Scientist: The target is a FecR protein domain-containing protein from Pseudomonadota, with this sequence: MKSFQSLSRREWLQQALVLSGYSLTAGSALLSPLVHALGKVPKQLSADESIFTLSGKVKVNGQAANSKTIITANDTVETESNSQLIFVVGKDAHILRENSKVIFSGEQDKIESGLQLTKGKLLSVFGKRQQSEKEHKIKTTTATIGIRGTGVYAESFNDHSYVCTCYGQTAIQANNDKTSLEIVSAVHHDSPRYVLADGRSGNFIESAPMKNHTDEELMLIEALVGRNTPFSSLMGYSKPRRTY

The starting minibinder is: DETREANLKLLENMLNSADNEDPDLEVLDDMFWVLRQLAERFPELRKEYKKHFEEILAKIIEHLENRDDDDDDEEEKEKFIEAAKEFLEEVKSS

A model of the two together, with the target as the first chain:
């Protein structure tokens, strides 16, 4: 009885989140009303689960994935068109958009860990790394992004990347110009950036508008790893947690 | 160039922030992490502004050593202090 109710409720939440674009009023605004109407965010995934939602066709290490597939910090994940994956790897959680490929490299590299987004779009929340841990990085075609305890949305194209530090700190560096390096400190989507494959020395990083991801998505994937976004605790207060 | 100038201004802002009366642990942690990123990715900046790195690190260490934290935080604080002192020695000797 309890297992059927729990699974049915979980399946209902998963279906509602996948279909969040359909509302009584507007499609793209549905995730916030869905979370609000349910009165809660999803529970943290259990230790033997990686995938919260799988839509369309997804491959893990070249093999077709399903909702029970386990994803580790050394796996390659790829989505086709009309596909999306919401999943957990260790203390991190992700939404991988369609037409995307991410390569995790946690245990093979002794100097650094992280992921490489070779194409497509990824929303990530990362658990805090201590000063003694390996450096953790996101690599795109045009950018290398040092991270710790942050929310990051990234898009990887052949000639540029989009990088939003949703909260926390990142160190953004252009792959084709080491002098183009910017430390970004954000409370709430403050400084999105383009990182170019080409440009004048020292000028490969440009301002960008916030786009293509939502607070509700960040709150969802933080909840899957048992956390809350920093900005949910700051509602009603004006001072940011990090100032420089 | 503009990126280099922006990173230098960040370094100066951090020095001013290190003079604050009672920065919280997360601010100290963020400042230290930023210094390490700058030193790793921009080694000429570390050499050019050696005294700034030394002064900021010394202030971070001073604030950490003067904190009255919970027992659970004490071990992490000691590891942080050790890492900061090691980095300061690297800066002084380079």

Colleague: Every structure and outcome here is computed, not measured in an experiment.

Scientist: Should I expect histidine in place of the binder's Leu38 to boost binding?

Colleague: No, expect a decline. A hydrophobic side chain on helix 2 becomes more polar, but neither version has a reliable placement on the target, so no contact explains the loss.

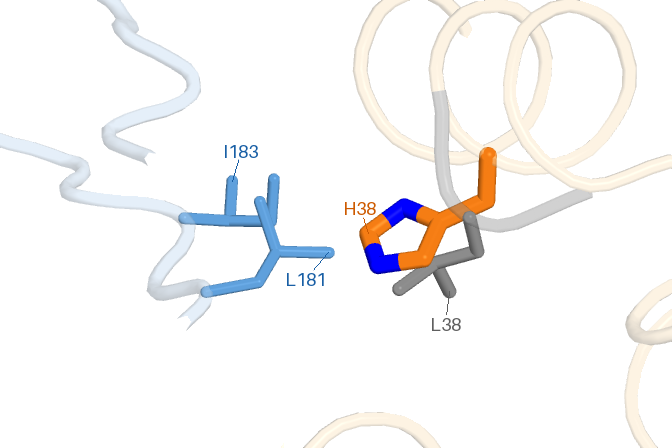
Histidine in place of Leu38 is shown with target Leu181 and Ile183, with the old side chain gray, the new one orange and target residues blue. Here and below, any dashes link polar atoms that lie close in one sampled model; the discussion ignores those that don't recur across predictions.

Scientist: Does serine in place of Asp29 make this a weaker binder?

Colleague: Yes, it is predicted to be weaker. The mutation removes a negative charge from helix 2, though the binding geometry is too uncertain to name a partner.

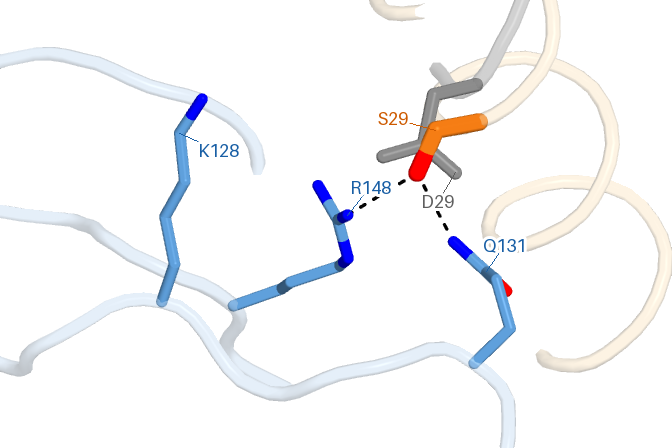
Serine in place of Asp29 is shown with target Lys128, Gln131 and Arg148.

Scientist: What do isoleucine in place of Glu40 and tyrosine in place of Arg41 do to the strength of the complex?

Colleague: They weaken it in the prediction. Both remove charges from helix 2, but their effects cannot be separated, and the docking remains uncertain.

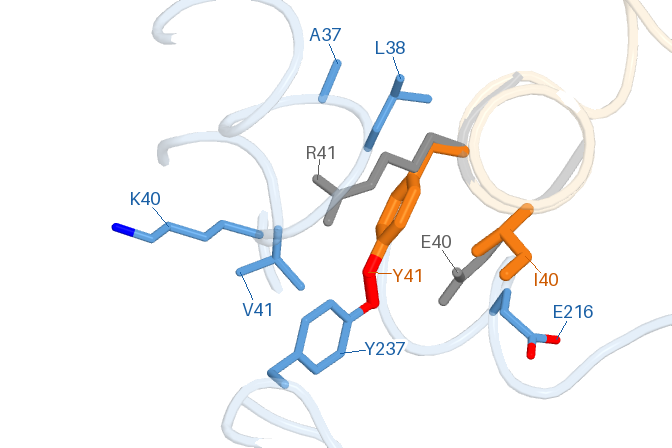
Isoleucine in place of Glu40 and tyrosine in place of Arg41 appear with target Leu38, Glu216 and Tyr237, with the old binder overlaid on the new pose.

Scientist: Should serine in place of Val34, with tryptophan in place of Arg41, boost binding?

Colleague: No, expect a decline. Helix 2 trades a small hydrophobic group for a hydroxyl and a charge for a bulky ring, with no trustworthy contacts to interpret.

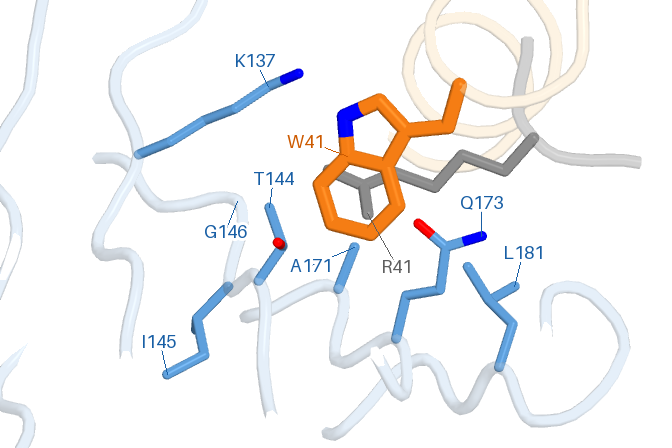
Tryptophan in place of Arg41 is shown with target Lys137, Gln173 and Leu181.

Scientist: Do arginine in place of Asp1 and tryptophan in place of Val34 weaken binding?

Colleague: Yes, predicted binding is weaker. The first residue reverses its charge and helix 2 gains bulk, but this variant also finds no convincing position on the target.

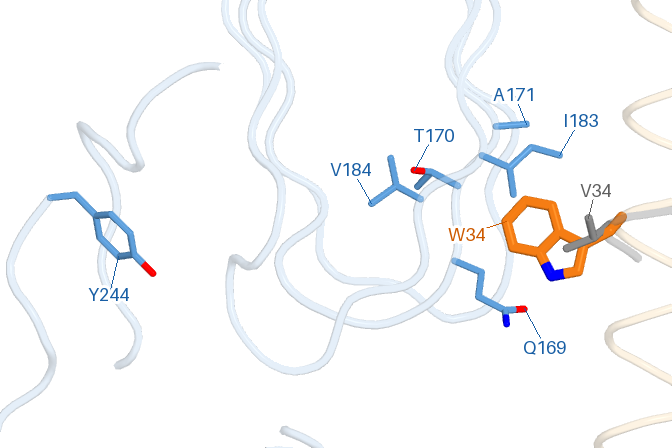
Tryptophan in place of Val34 is shown with target Gln169, Ile183 and Tyr244.

Scientist: What does leucine in place of Asn7 do to the complex?

Colleague: It weakens the modelled complex. Helix 1 loses an amide capable of hydrogen bonding, although neither structure is certain enough to show whether that matters.

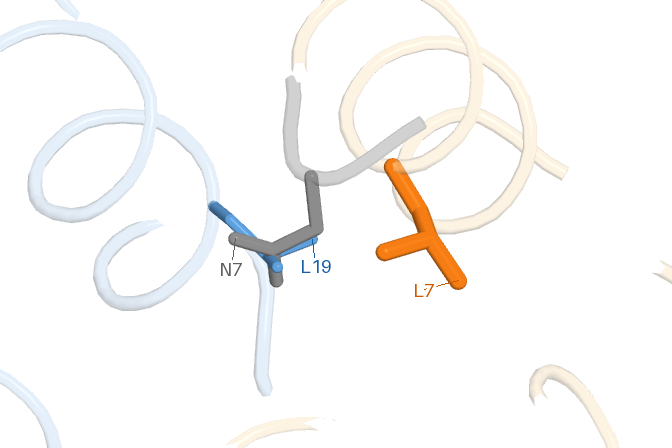
Leucine in place of Asn7 appears with target Leu19, with the old binder overlaid on the new pose.

Scientist: Should I expect arginine in place of Glu2 to boost binding?

Colleague: Yes, a boost is predicted, and the binder now has a credible placement. Arg2, on helix 1, only grazes target Asn203, which hardly explains the gain. This variant becomes the parent sequence.

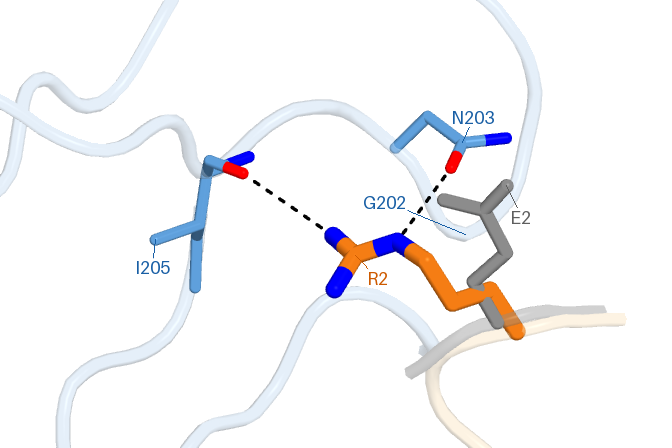
Arginine in place of Glu2 is shown with target Gly202, Asn203 and Ile205.

Scientist: Do asparagine in place of Asp30 and phenylalanine in place of Arg41 make it a weaker binder?

Colleague: No, a stronger one by prediction, and both helix 2 mutations join the parent sequence. Where Asp30 only brushes target Gln169, Asn30 rests against it and hydrogen-bonds to target Arg148.

Arg41 hydrogen-bonds to the backbone of target Thr144 and Ala171, but puts its positive charge near target Lys137. Phe41 instead lies against those residues and keeps the contacts with target Gln173 and Leu181. Relief of repulsion may help, though this variant isolates neither mutation. Meanwhile, binder Asp29 loses a backbone hydrogen bond to target Arg148, and binder Glu40 approaches the like-charged target Glu112.

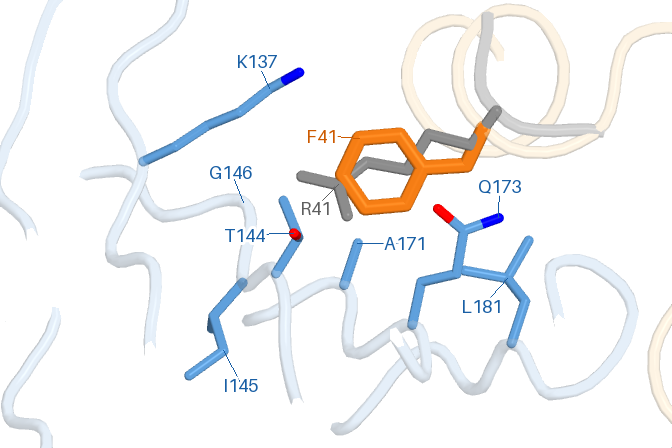
Phenylalanine in place of Arg41 is shown with target Lys137, Thr144, Ala171, Gln173 and Leu181.

Scientist: What does leucine in place of Phe42 do to the strength of the complex?

Colleague: It strengthens the predicted complex greatly, and enters the parent sequence. In the loop after helix 2, Phe42 contacts target Thr179 and Leu181, whereas leucine keeps only Leu181. Binder Asn7 also gains a hydrogen bond to the backbone of Leu181. Perhaps the smaller side chain lets helix 1 settle against that strand.

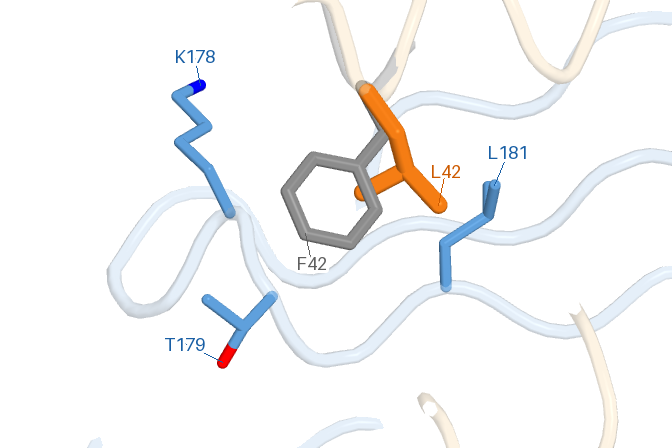
Leucine in place of Phe42 appears with target Lys178, Thr179 and Leu181, with the old binder overlaid on the new pose.

Scientist: Should glutamate in place of Asn30 and lysine in place of Arg36 boost binding?

Colleague: No, expect essentially no change, so the parent sequence stays. The binder shifts, and position 30 exchanges its hydrogen bond to target Arg148 for one to Tyr244, while leaning on target Gln169 and Tyr244. Arg36 forms a salt bridge with target Glu135 and bonds to the backbone of target Gln131, whereas Lys36 scarcely reaches Glu135. Binder Phe41 also loses target Gly146. The gains and losses may cancel.

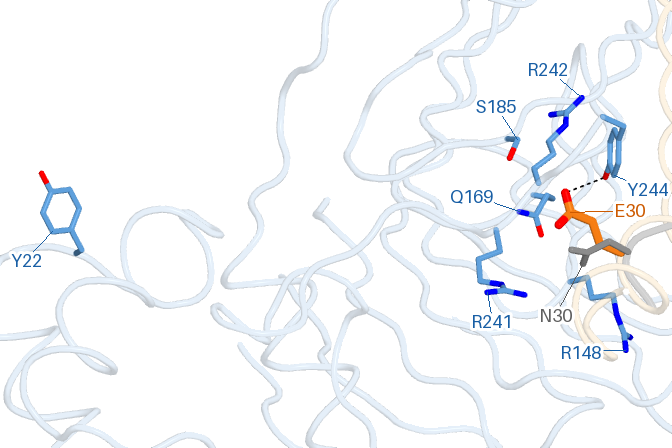
Glutamate in place of Asn30 is shown with target Arg148, Gln169 and Tyr244.

Scientist: Take leucine in place of Asn7, phenylalanine in place of Leu10, glutamine in place of Glu40 and methionine in place of Leu42. Is that a weaker binder?

Colleague: Yes, far weaker in the prediction. Leu7 cannot make asparagine's side-chain hydrogen bond to target Leu181, and Phe10 only skims target Ile183, where Leu10 sits snugly. Gln40 escapes the repulsion from target Glu112 and Glu135 and hydrogen-bonds to the latter, but forfeits a salt bridge with target Lys137. Met42 still meets Leu181.

As the binder shifts, its Thr3 loses target Ser180 and Gly202. Loosening of helix 1 is a plausible cause, but no single mutation can be blamed.

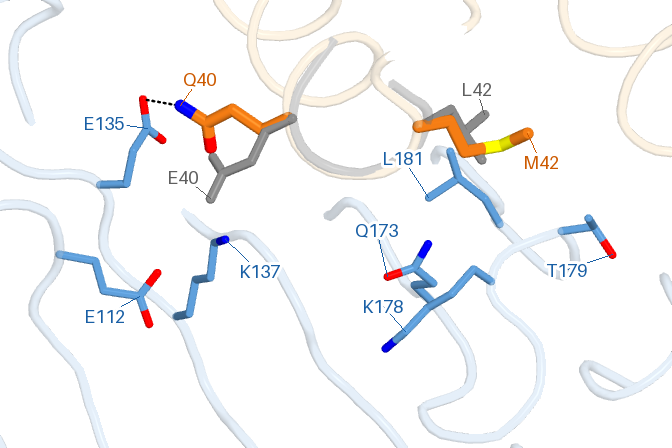
Glutamine in place of Glu40 and methionine in place of Leu42 are shown with target Glu112, Glu135, Lys137 and Leu181.

Scientist: What do leucine in place of Arg2 and valine in place of Leu42 do to the complex?

Colleague: They weaken the modelled complex severely. Position 2 loses its faint contact with target Asn203, and Val42 only grazes target Lys178 and Leu181. The binder moves, taking its Thr3 away from target Ser180, Leu181 and Gly202. Valine may be too short to reach Leu181 as leucine does, though Leu2 could contribute.

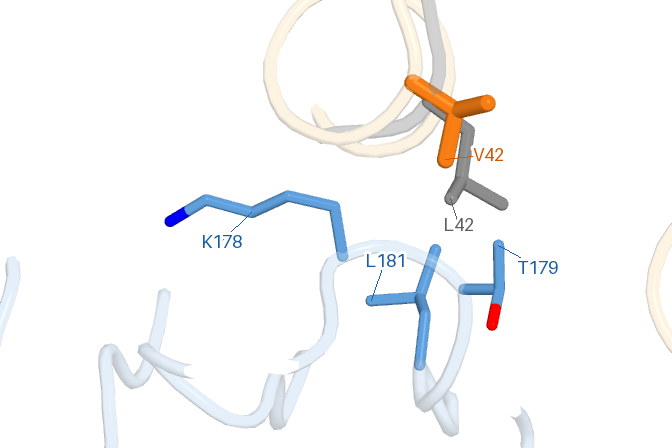
Valine in place of Leu42 is shown with target Lys178, Thr179 and Leu181.

Scientist: Should I expect arginine back in place of Phe41 to boost binding?

Colleague: No, expect a decline. Arginine retains target Gln173 and Leu181 and bonds to the backbone of target Thr144, but gives up the ring's broader packing and again brings positive charge beside target Lys137. This variant isolates position 41, suggesting that an uncharged ring suits the patch. The earlier tyrosine and tryptophan variants carry other mutations and dock uncertainly, so only phenylalanine has support.

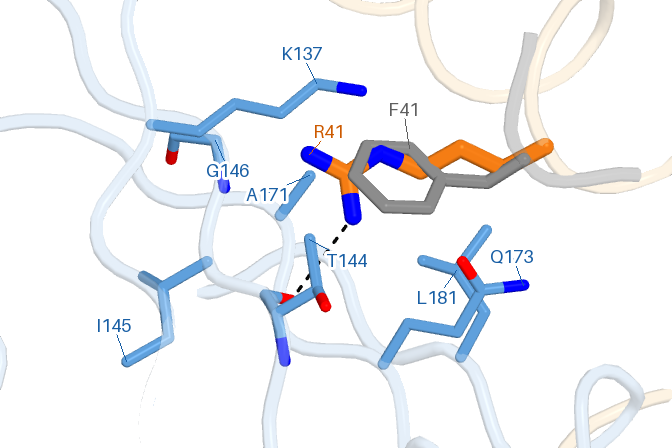
Arginine in place of Phe41 is shown with target Lys137, Thr144, Gln173 and Leu181.

Scientist: Does lysine in place of Arg2 make it a weaker binder?

Colleague: No, predicted binding is about the same, and the parent sequence keeps arginine. The binder shifts and the light touch on target Asn203 disappears, so that contact seems dispensable. The shared positive charge may matter more.

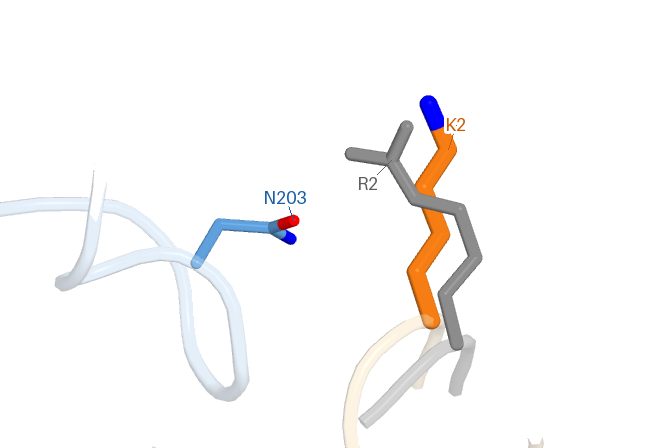
Lysine in place of Arg2 is shown with target Asn203.

Scientist: What happens to the complex with asparagine in place of Asp1, serine in place of Thr3, glutamate in place of Asn30 and leucine in place of Phe32?

Colleague: It is predicted to strengthen, and all four are kept. Where Asp1 brushes target Gly202, Asn1 hydrogen-bonds to target Thr179. Ser3 gives up threonine's packing against target Ser180 and Leu181, but keeps the hydrogen bond to Gly202, nestles against it and adds a backbone-to-backbone bond. Glu30 trades the bond to target Arg148 for contact with target Gln169, while Leu32 rests on target Gln131 as phenylalanine does.

The binder also shifts, bringing its Leu10, Asn13 and Met14 against target Tyr244. That added packing may explain the gain, but the credit belongs to the mutations as a group.

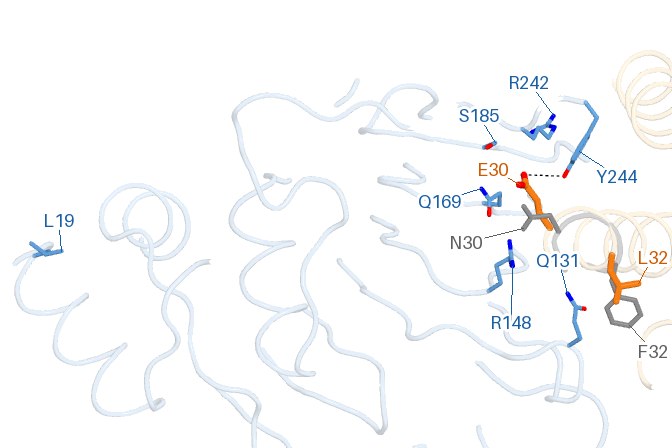
Glutamate in place of Asn30 and leucine in place of Phe32 are shown with target Gln131, Arg148, Gln169 and Tyr244.

Scientist: Which design is best overall?

Colleague: That last variant, which has a confidently modelled interface and far better predicted binding than the start: NRSREANLKLLENMLNSADNEDPDLEVLDEMLWVLRQLAEFLPELRKEYKKHFEEILAKIIEHLENRDDDDDDEEEKEKFIEAAKEFLEEVKSS

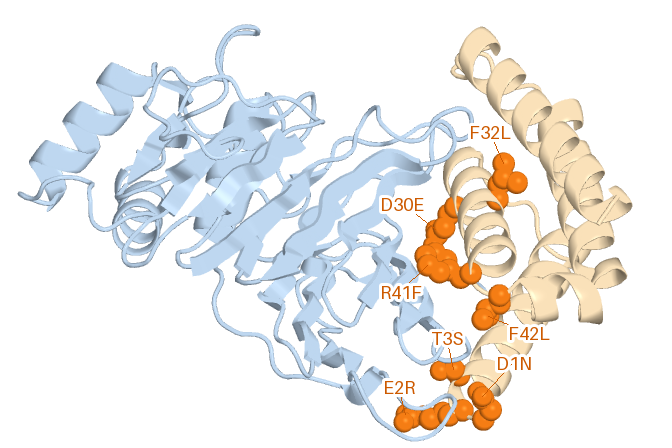
The final complex shows the target in pale blue and the binder in pale orange, with side chains that differ from the start as orange spheres.

Scientist: So what does this target want from a binder?

Colleague: The predictions most clearly favor phenylalanine at binder position 41, beside target Lys137, and leucine at 42, against target Leu181. They also favor arginine or lysine at position 2, and Asn7 for bonding to the backbone of target Leu181.

Other preferences are inferred from the final model. Hydrophobic binder residues Leu10, Val34 and Leu38 cover target Ile183, while Leu10, Met14 and Met31 meet target Tyr244. Binder Trp33 lies across target Gly146 to Arg148 and Gln169 to Ala171, and the small, polar Ser3 holds target Gly202. Binder Asp29 pairs with target Lys128 and Arg148, and binder Arg36 with target Glu135.

The predictions argue against arginine at 41, phenylalanine at 42 and glutamate at 2 and, in the uncertainly docked starting design, against leucine at 7, serine at 29 and histidine at 38. Valine and methionine at 42 are suspect, though each appears only alongside other mutations.